# A nanobody against a helical face of a DUF465 protein

The target is a DUF465 domain-containing protein from Gammaproteobacteria: MSDIPNHSLANDFPDDRELIHQLKTEDPRFARMAAEYHELDHQVRGLENRSIPTSDSNFETLKKRRLHLKDELYAMIKKNHTRTS

The starting binder is a 120-residue nanobody: QLQLVETGGGLVKPGGSLRLSCVVSGFDIRLYTLAWVRQAPGKELEWVSDIFAFLGSTYYADSVKGRFTISTDNAKNTLYLQMSSLKPEDTAVYYCARAIAGTIEGADYWGQGTQVTVSS

Predicted structure:
Amino acid sequence: MSDIPNHSLANDFPDDRELIHQLKTEDPRFARMAAEYHELDHQVRGLENRSIPTSDSNFETLKKRRLHLKDELYAMIKKNHTRTS
Amino acid sequence: QLQLVETGGGLVKPGGSLRLSCVVSGFDIRLYTLAWVRQAPGKELEWVSDIFAFLGSTYYADSVKGRFTISTDNAKNTLYLQMSSLKPEDTAVYYCARAIAGTIEGADYWGQGTQVTVSS
Repeated sequence: MSDIPNHSLANDFPDDRELIHQLKTEDPRFARMAAEYHELDHQVRGLENRSIPTSDSNFETLKKRRLHLKDELYAMIKKNHTRTS
Repeated sequence: QLQLVETGGGLVKPGGSLRLSCVVSGFDIRLYTLAWVRQAPGKELEWVSDIFAFLGSTYYADSVKGRFTISTDNAKNTLYLQMSSLKPEDTAVYYCARAIAGTIEGADYWGQGTQVTVSS
């Protein structure tokens, strides 16, 4: 049995898969940010594969948004490590 | 120079409809989360709805789901909020905002606001 969609957040933090599931269930803000991160990561990776020039300011804006979301999500996961162990 | 300008507010009876507009200059509205945030007299700011057009994703507060619709016209660089089935509780100043992280704390540019009054 395989996961039909791959979730970027769970792949980035494989040791925290159960905690990520718990946070998605308990915290609507976390769930919304995680979904947005997944979709943005998917779209940005698609643009990267199309050889977009490095000077494209719109593409750079989207990459910065992805990084910001990932950092916020990681901070939320890290704060909860001690609550689940 | 970044500008967000709201229009379309006014006085409307309960059950009525209004469409708010936010004309944006200085950045491409597709690449940011654009939000409607309201403040009723004497109350804190409430995040009403947002849209990230690049992803095609939208959000609505429970208090407005089914009654309000957020949308964009990318050719006009304009954000809309279609409000229907309005209630007295919807009375507030409505702000258009740009957010990086989809939160009030992450909102970096705000319009001046437009007054919506729902009253018999």

The site is helical, with the target's L40 and L62 lying among acidic E36 and E39 and basic R32 and R65. The binder's CDR1 meets N58, T61, L62 and R65, its CDR2 covers the stretch from R32 to Q43 and reaches L62 and R65, and its CDR3 meets R65 and H68. Numbering is sequential along each chain, not by an antibody scheme.

Every structure and effect on binding here is computed rather than measured. Each candidate is built on the best design so far, the baseline, and compared with it.

## CDR2 and the target's arginines

In the D50S+F52L variant, the binder's predicted hold on the target is weaker. In the baseline, D50 forms a salt bridge with the target's R32, and F52 lies against its L40 and R65. Serine gives up the charge and leucine the flat ring. Either could matter, but the candidate has no reliable pose to inspect.

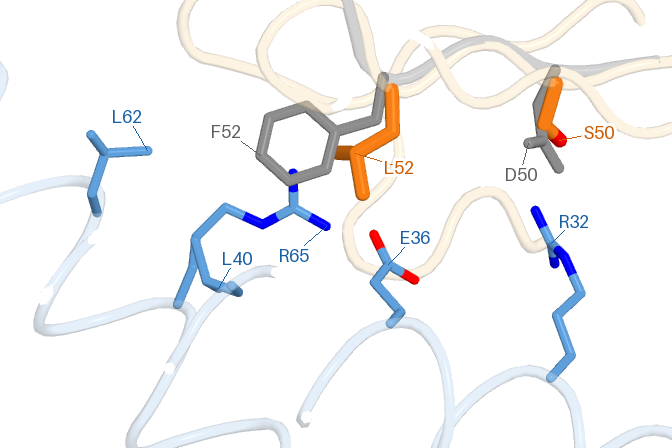
D50S+F52L is overlaid on the baseline pose, with old side chains gray, new ones orange, and target R32, E36, L40, L62 and R65 blue. Throughout, dashed lines are the polar contacts of just the one model drawn; the description keeps to bonds found in a majority of the models.

The F52I+G102S variant's modelled grip is looser than before. The ring goes again, while the binder's G102, which only grazes the target's R32, gains a small polar side chain. The placement is uncertain, though I suspect isoleucine cannot match an aromatic face against the target's R65.

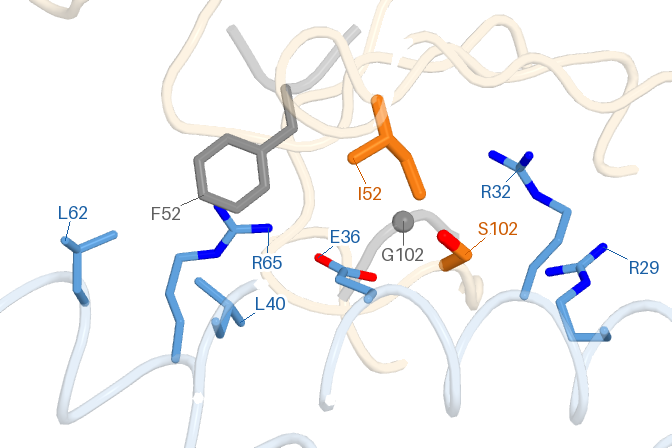
F52I+G102S is shown with target R29, R32, E36, L40, L62 and R65.

Versus the baseline, L55D+Y59N is predicted to bind worse. The binder's L55 rests on target E36, E39 and L40, and its Y59 on R32. No convincing pose emerges, but aspartate would bring negative charge toward the glutamates, and asparagine would offer R32 less surface.

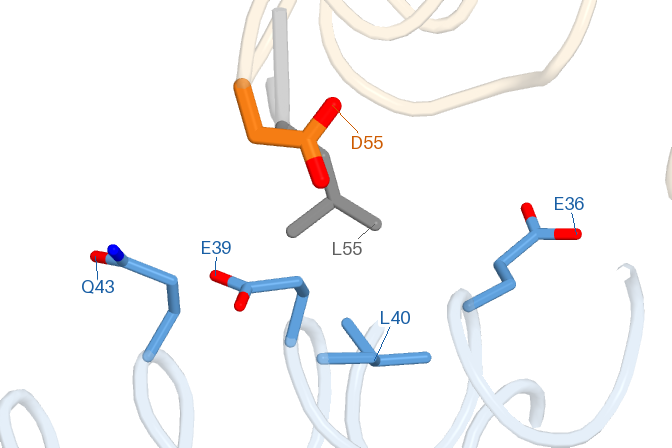
L55D is overlaid on the baseline pose beside target E36, E39, L40 and Q43.

The computed grip of the D50Y+A101N variant loosens. Tyrosine replaces the charged partner of the target's R32 with a bulky neutral ring, and asparagine replaces a CDR3 alanine that has no lasting contact. Without a dependable pose, I can only suspect the lost salt bridge.

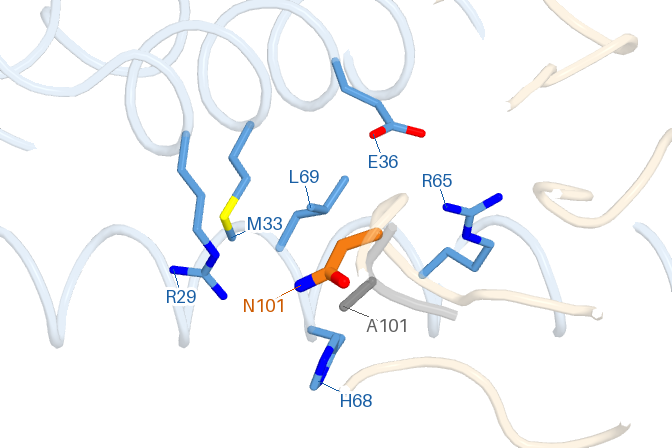
A101N is overlaid on the baseline pose among target R29, M33, E36, R65, H68 and L69.

## CDR3 and CDR1 along the R65 helix

Against the target, I100M+A101V is predicted to perform better than the baseline. M100 keeps the backbone hydrogen bond to target R65 and the contact with H68, and now also packs against R65. V101 reaches the target's H68, L69 and E72, where alanine made no steady contact. A flexible methionine and a larger nonpolar neighbour probably cover this surface more fully, though their contributions cannot be separated. Both changes are carried forward.

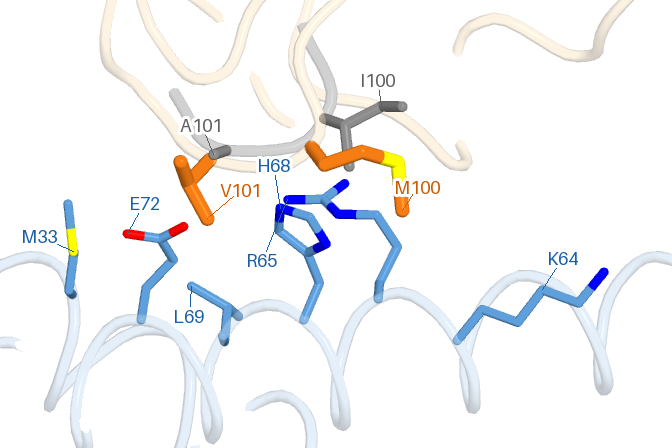
I100M+A101V is shown with target M33, K64, R65, H68, L69 and E72.

D28L+L31I is binding-neutral in the model. Binder position 28 only brushes the target's N58, whether aspartate or leucine. I31 keeps the packing against target N58, T61 and L62, but lacks the backbone hydrogen bond that L31 makes to R65 in this baseline. A similar nonpolar side chain seems sufficient here, and the baseline stays.

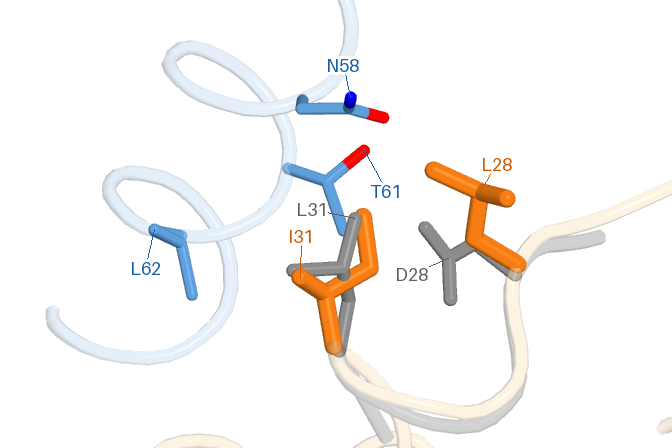
D28L+L31I is shown with target N58, T61 and L62.

## CDR1 and CDR2 across the middle of the site

In the L31S+F52E variant, the predicted hold is far weaker. Serine removes most of the side chain that covers target N58, T61 and L62, and glutamate replaces the ring against R65. An acid might pair with that arginine, but the target's E36 is also nearby. With no trustworthy pose, that repulsion remains conjecture.

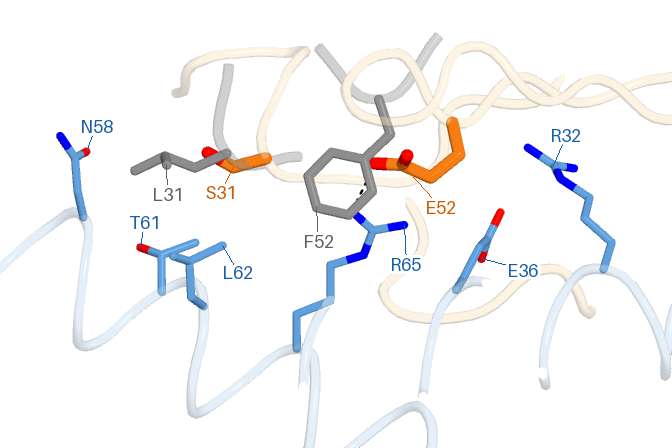
L31S+F52E is shown with target R32, E36, N58, T61, L62 and R65.

The T33S+D50L variant's expected grip is much looser than before. The binder's T33 hydrogen-bonds to target R65, and serine at least retains a hydroxyl, whereas leucine cannot form D50's salt bridge to R32. That makes D50L the likelier cause, although the complex cannot be placed with confidence.

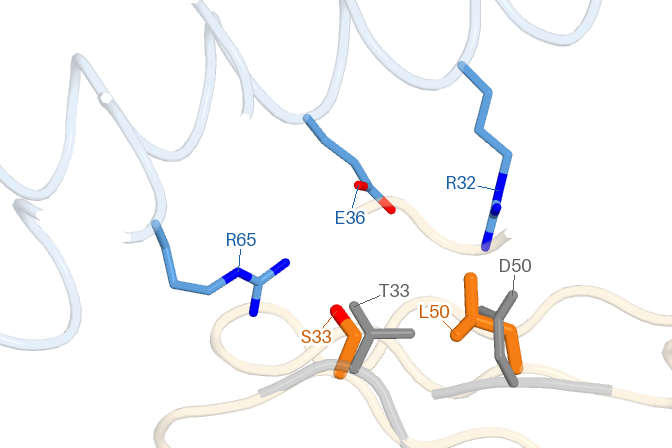
T33S+D50L is overlaid on the baseline pose near target R32, E36 and R65.

Versus the baseline, D50W+L55F is computed to bind far worse. Tryptophan removes the charge facing target R32, and phenylalanine enlarges the side chain resting on E36 and E39. Crowding may compound the lost salt bridge, but no settled pose confirms it.

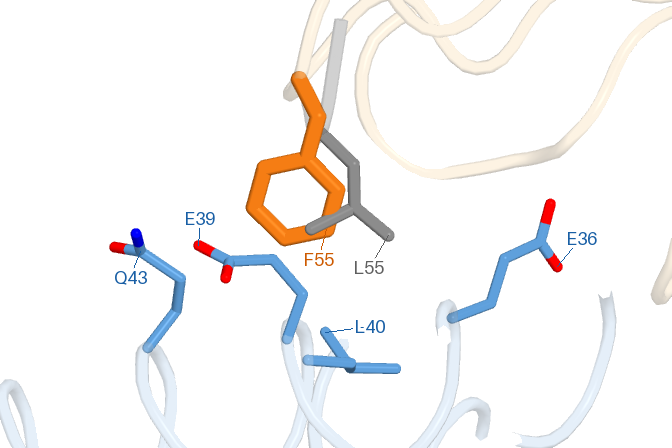
L55F is overlaid on the baseline pose beside target E36, E39, L40 and Q43.

The modelled grip of the D50E+F52E variant loosens sharply. The acid facing target R32 keeps its charge but grows longer, and the ring against R65 becomes another acid. The new contacts are uncertain, but keeping a negative charge at binder position 50 is evidently not enough in this pairing.

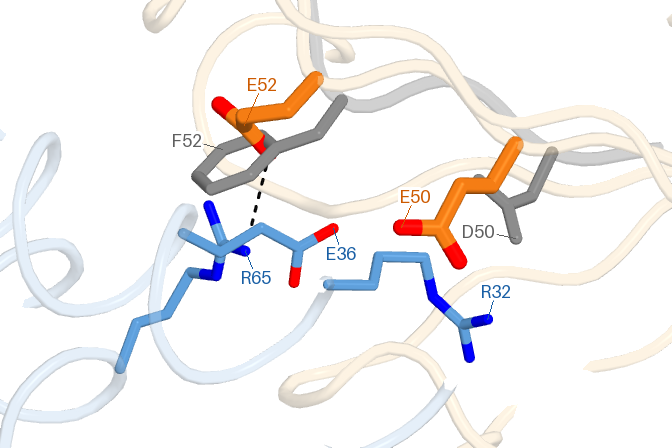
D50E+F52E is shown with target R32, E36 and R65.

Against the target, L31S+L55R is predicted to perform far worse than the baseline. Arginine looks like a match for the target's E36 and E39, which L55 touches, yet no credible pose results. Both candidates containing L31S fare badly, so lost packing on target N58, T61 and L62 could mask whatever the arginine does.

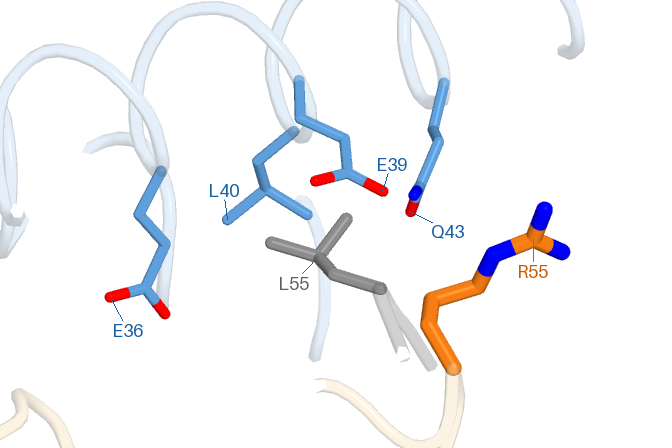
L55R is shown with target E36, E39, L40 and Q43.

## Around the rim and the R32 salt bridge

M100R is predicted to be binding-neutral. Arginine retains the backbone hydrogen bond to target R65 and the contact with H68, while giving up methionine's packing on R65. The position may tolerate this because the bond uses the main chain and arginine still offers a long aliphatic stem. The baseline keeps methionine.

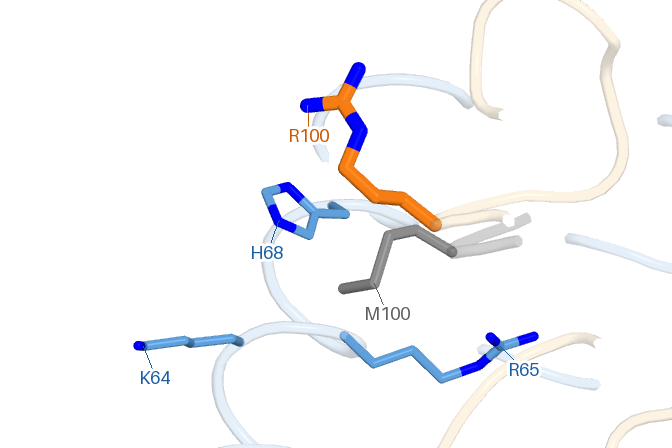
M100R is shown with target K64, R65 and H68.

In the L31Q+D50W variant, the computed hold is much weaker. A polar amide replaces the leucine on target N58, T61 and L62, and tryptophan again removes the salt bridge to R32. Both losses are plausible causes, and there is no firm pose to distinguish them.

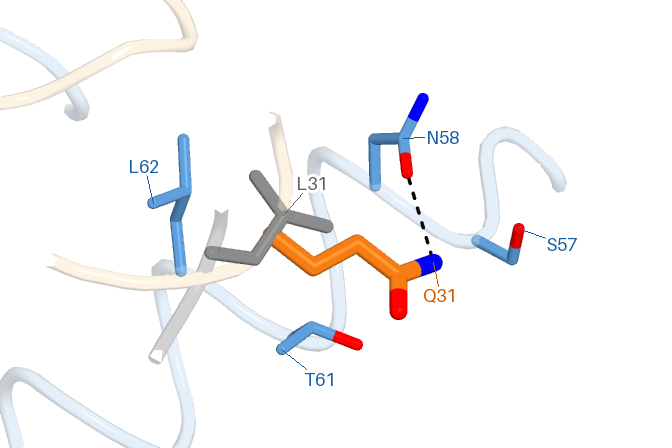
L31Q is shown with target S57, N58, T61 and L62.

The F54R+M100L variant's predicted grip is looser than before. The binder's F54 lies across target L40, Q43 and L62; arginine hydrogen-bonds to Q43 and still touches L62, but leaves L40. L100 preserves methionine's contacts and adds the target's K64. I therefore suspect position 54, where a hydrogen bond may not repay the loss of a ring against the leucines.

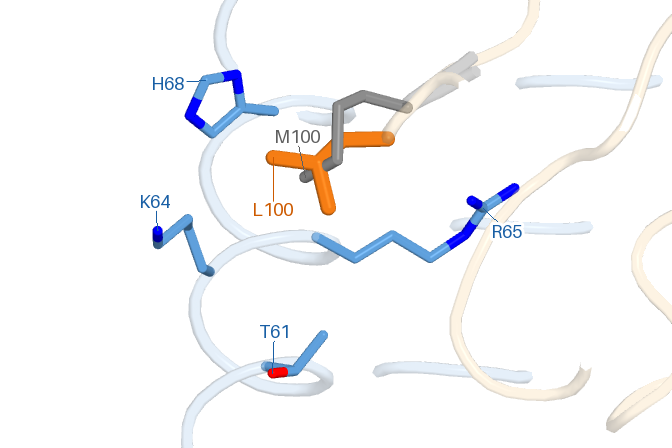
M100L is shown with target T61, K64, R65 and H68.

Versus the baseline, D28N is expected to bind better. The binder loses a negative charge, but asparagine, like aspartate, only skims the target's N58. Elsewhere, the binder's V101 picks up target M33. The local contacts do not explain the gain. D28N joins the baseline.

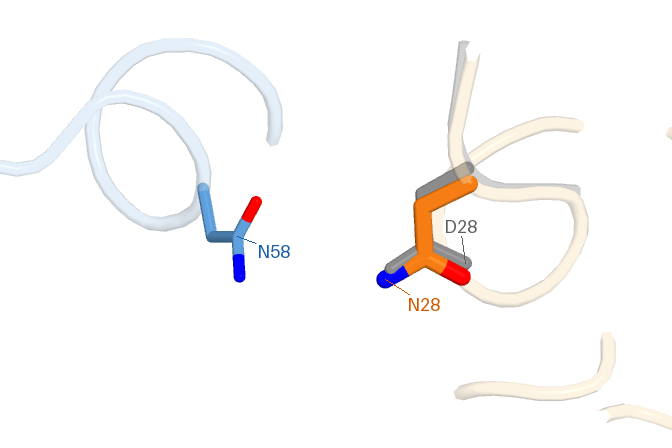
D28N is shown beside target N58.

The modelled grip of the T58I+G102P variant tightens. Binder position 58 makes no persistent contact before or after, whereas P102 sits against the target's R32, which glycine hardly reached. Proline may also stiffen CDR3, though neither change is tested alone. Elsewhere in the binder, F52 trades target L40 for E36, L31 loses its backbone hydrogen bond to R65, and D50 is no longer close to the like-charged E36. Both changes are kept.

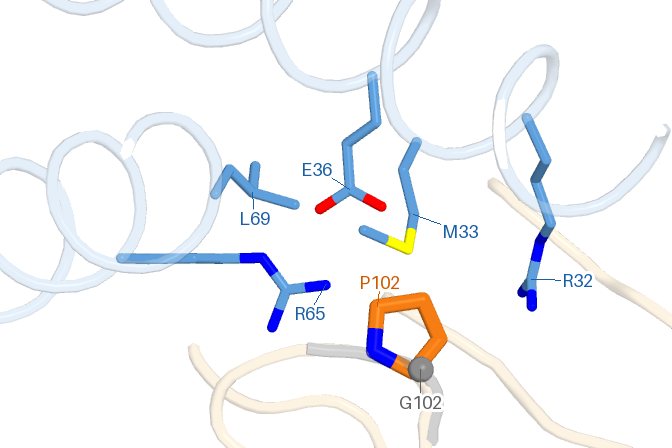
G102P is shown with target R32, M33, E36, R65 and L69.

## The interface as a whole

The best design carries D28N+T58I+I100M+A101V+G102P: QLQLVETGGGLVKPGGSLRLSCVVSGFNIRLYTLAWVRQAPGKELEWVSDIFAFLGSIYYADSVKGRFTISTDNAKNTLYLQMSSLKPEDTAVYYCARAMVPTIEGADYWGQGTQVTVSS

It is predicted to bind far better than the starting nanobody, with moderate confidence in the modelled interface.

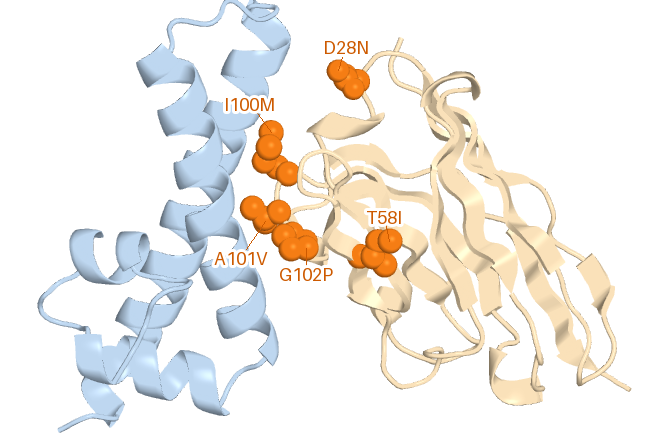
The whole complex shows the target in pale blue and the binder in pale orange, with side chains changed from the start as orange spheres.

The predictions favor a binder that engages both target arginines. R32 takes a salt bridge from the binder's D50 and packing from Y59 and P102. R65 takes hydrogen bonds from T33 and the backbone of residue 100, with the F52 ring alongside. Around them, the favored binder side chains are mostly nonpolar: leucine or isoleucine at 31, phenylalanine at 54, leucine at 55, and methionine and valine at 100 and 101, toward the target's H68 and L69. Position 100 also tolerates arginine, and 28 prefers asparagine to aspartate.

The predictions disfavor replacing D50, removing the rings at 52 or 54, and putting polar or charged side chains at 31 or 55. Each of those warnings rests on paired changes, so the cost at any single position remains an inference.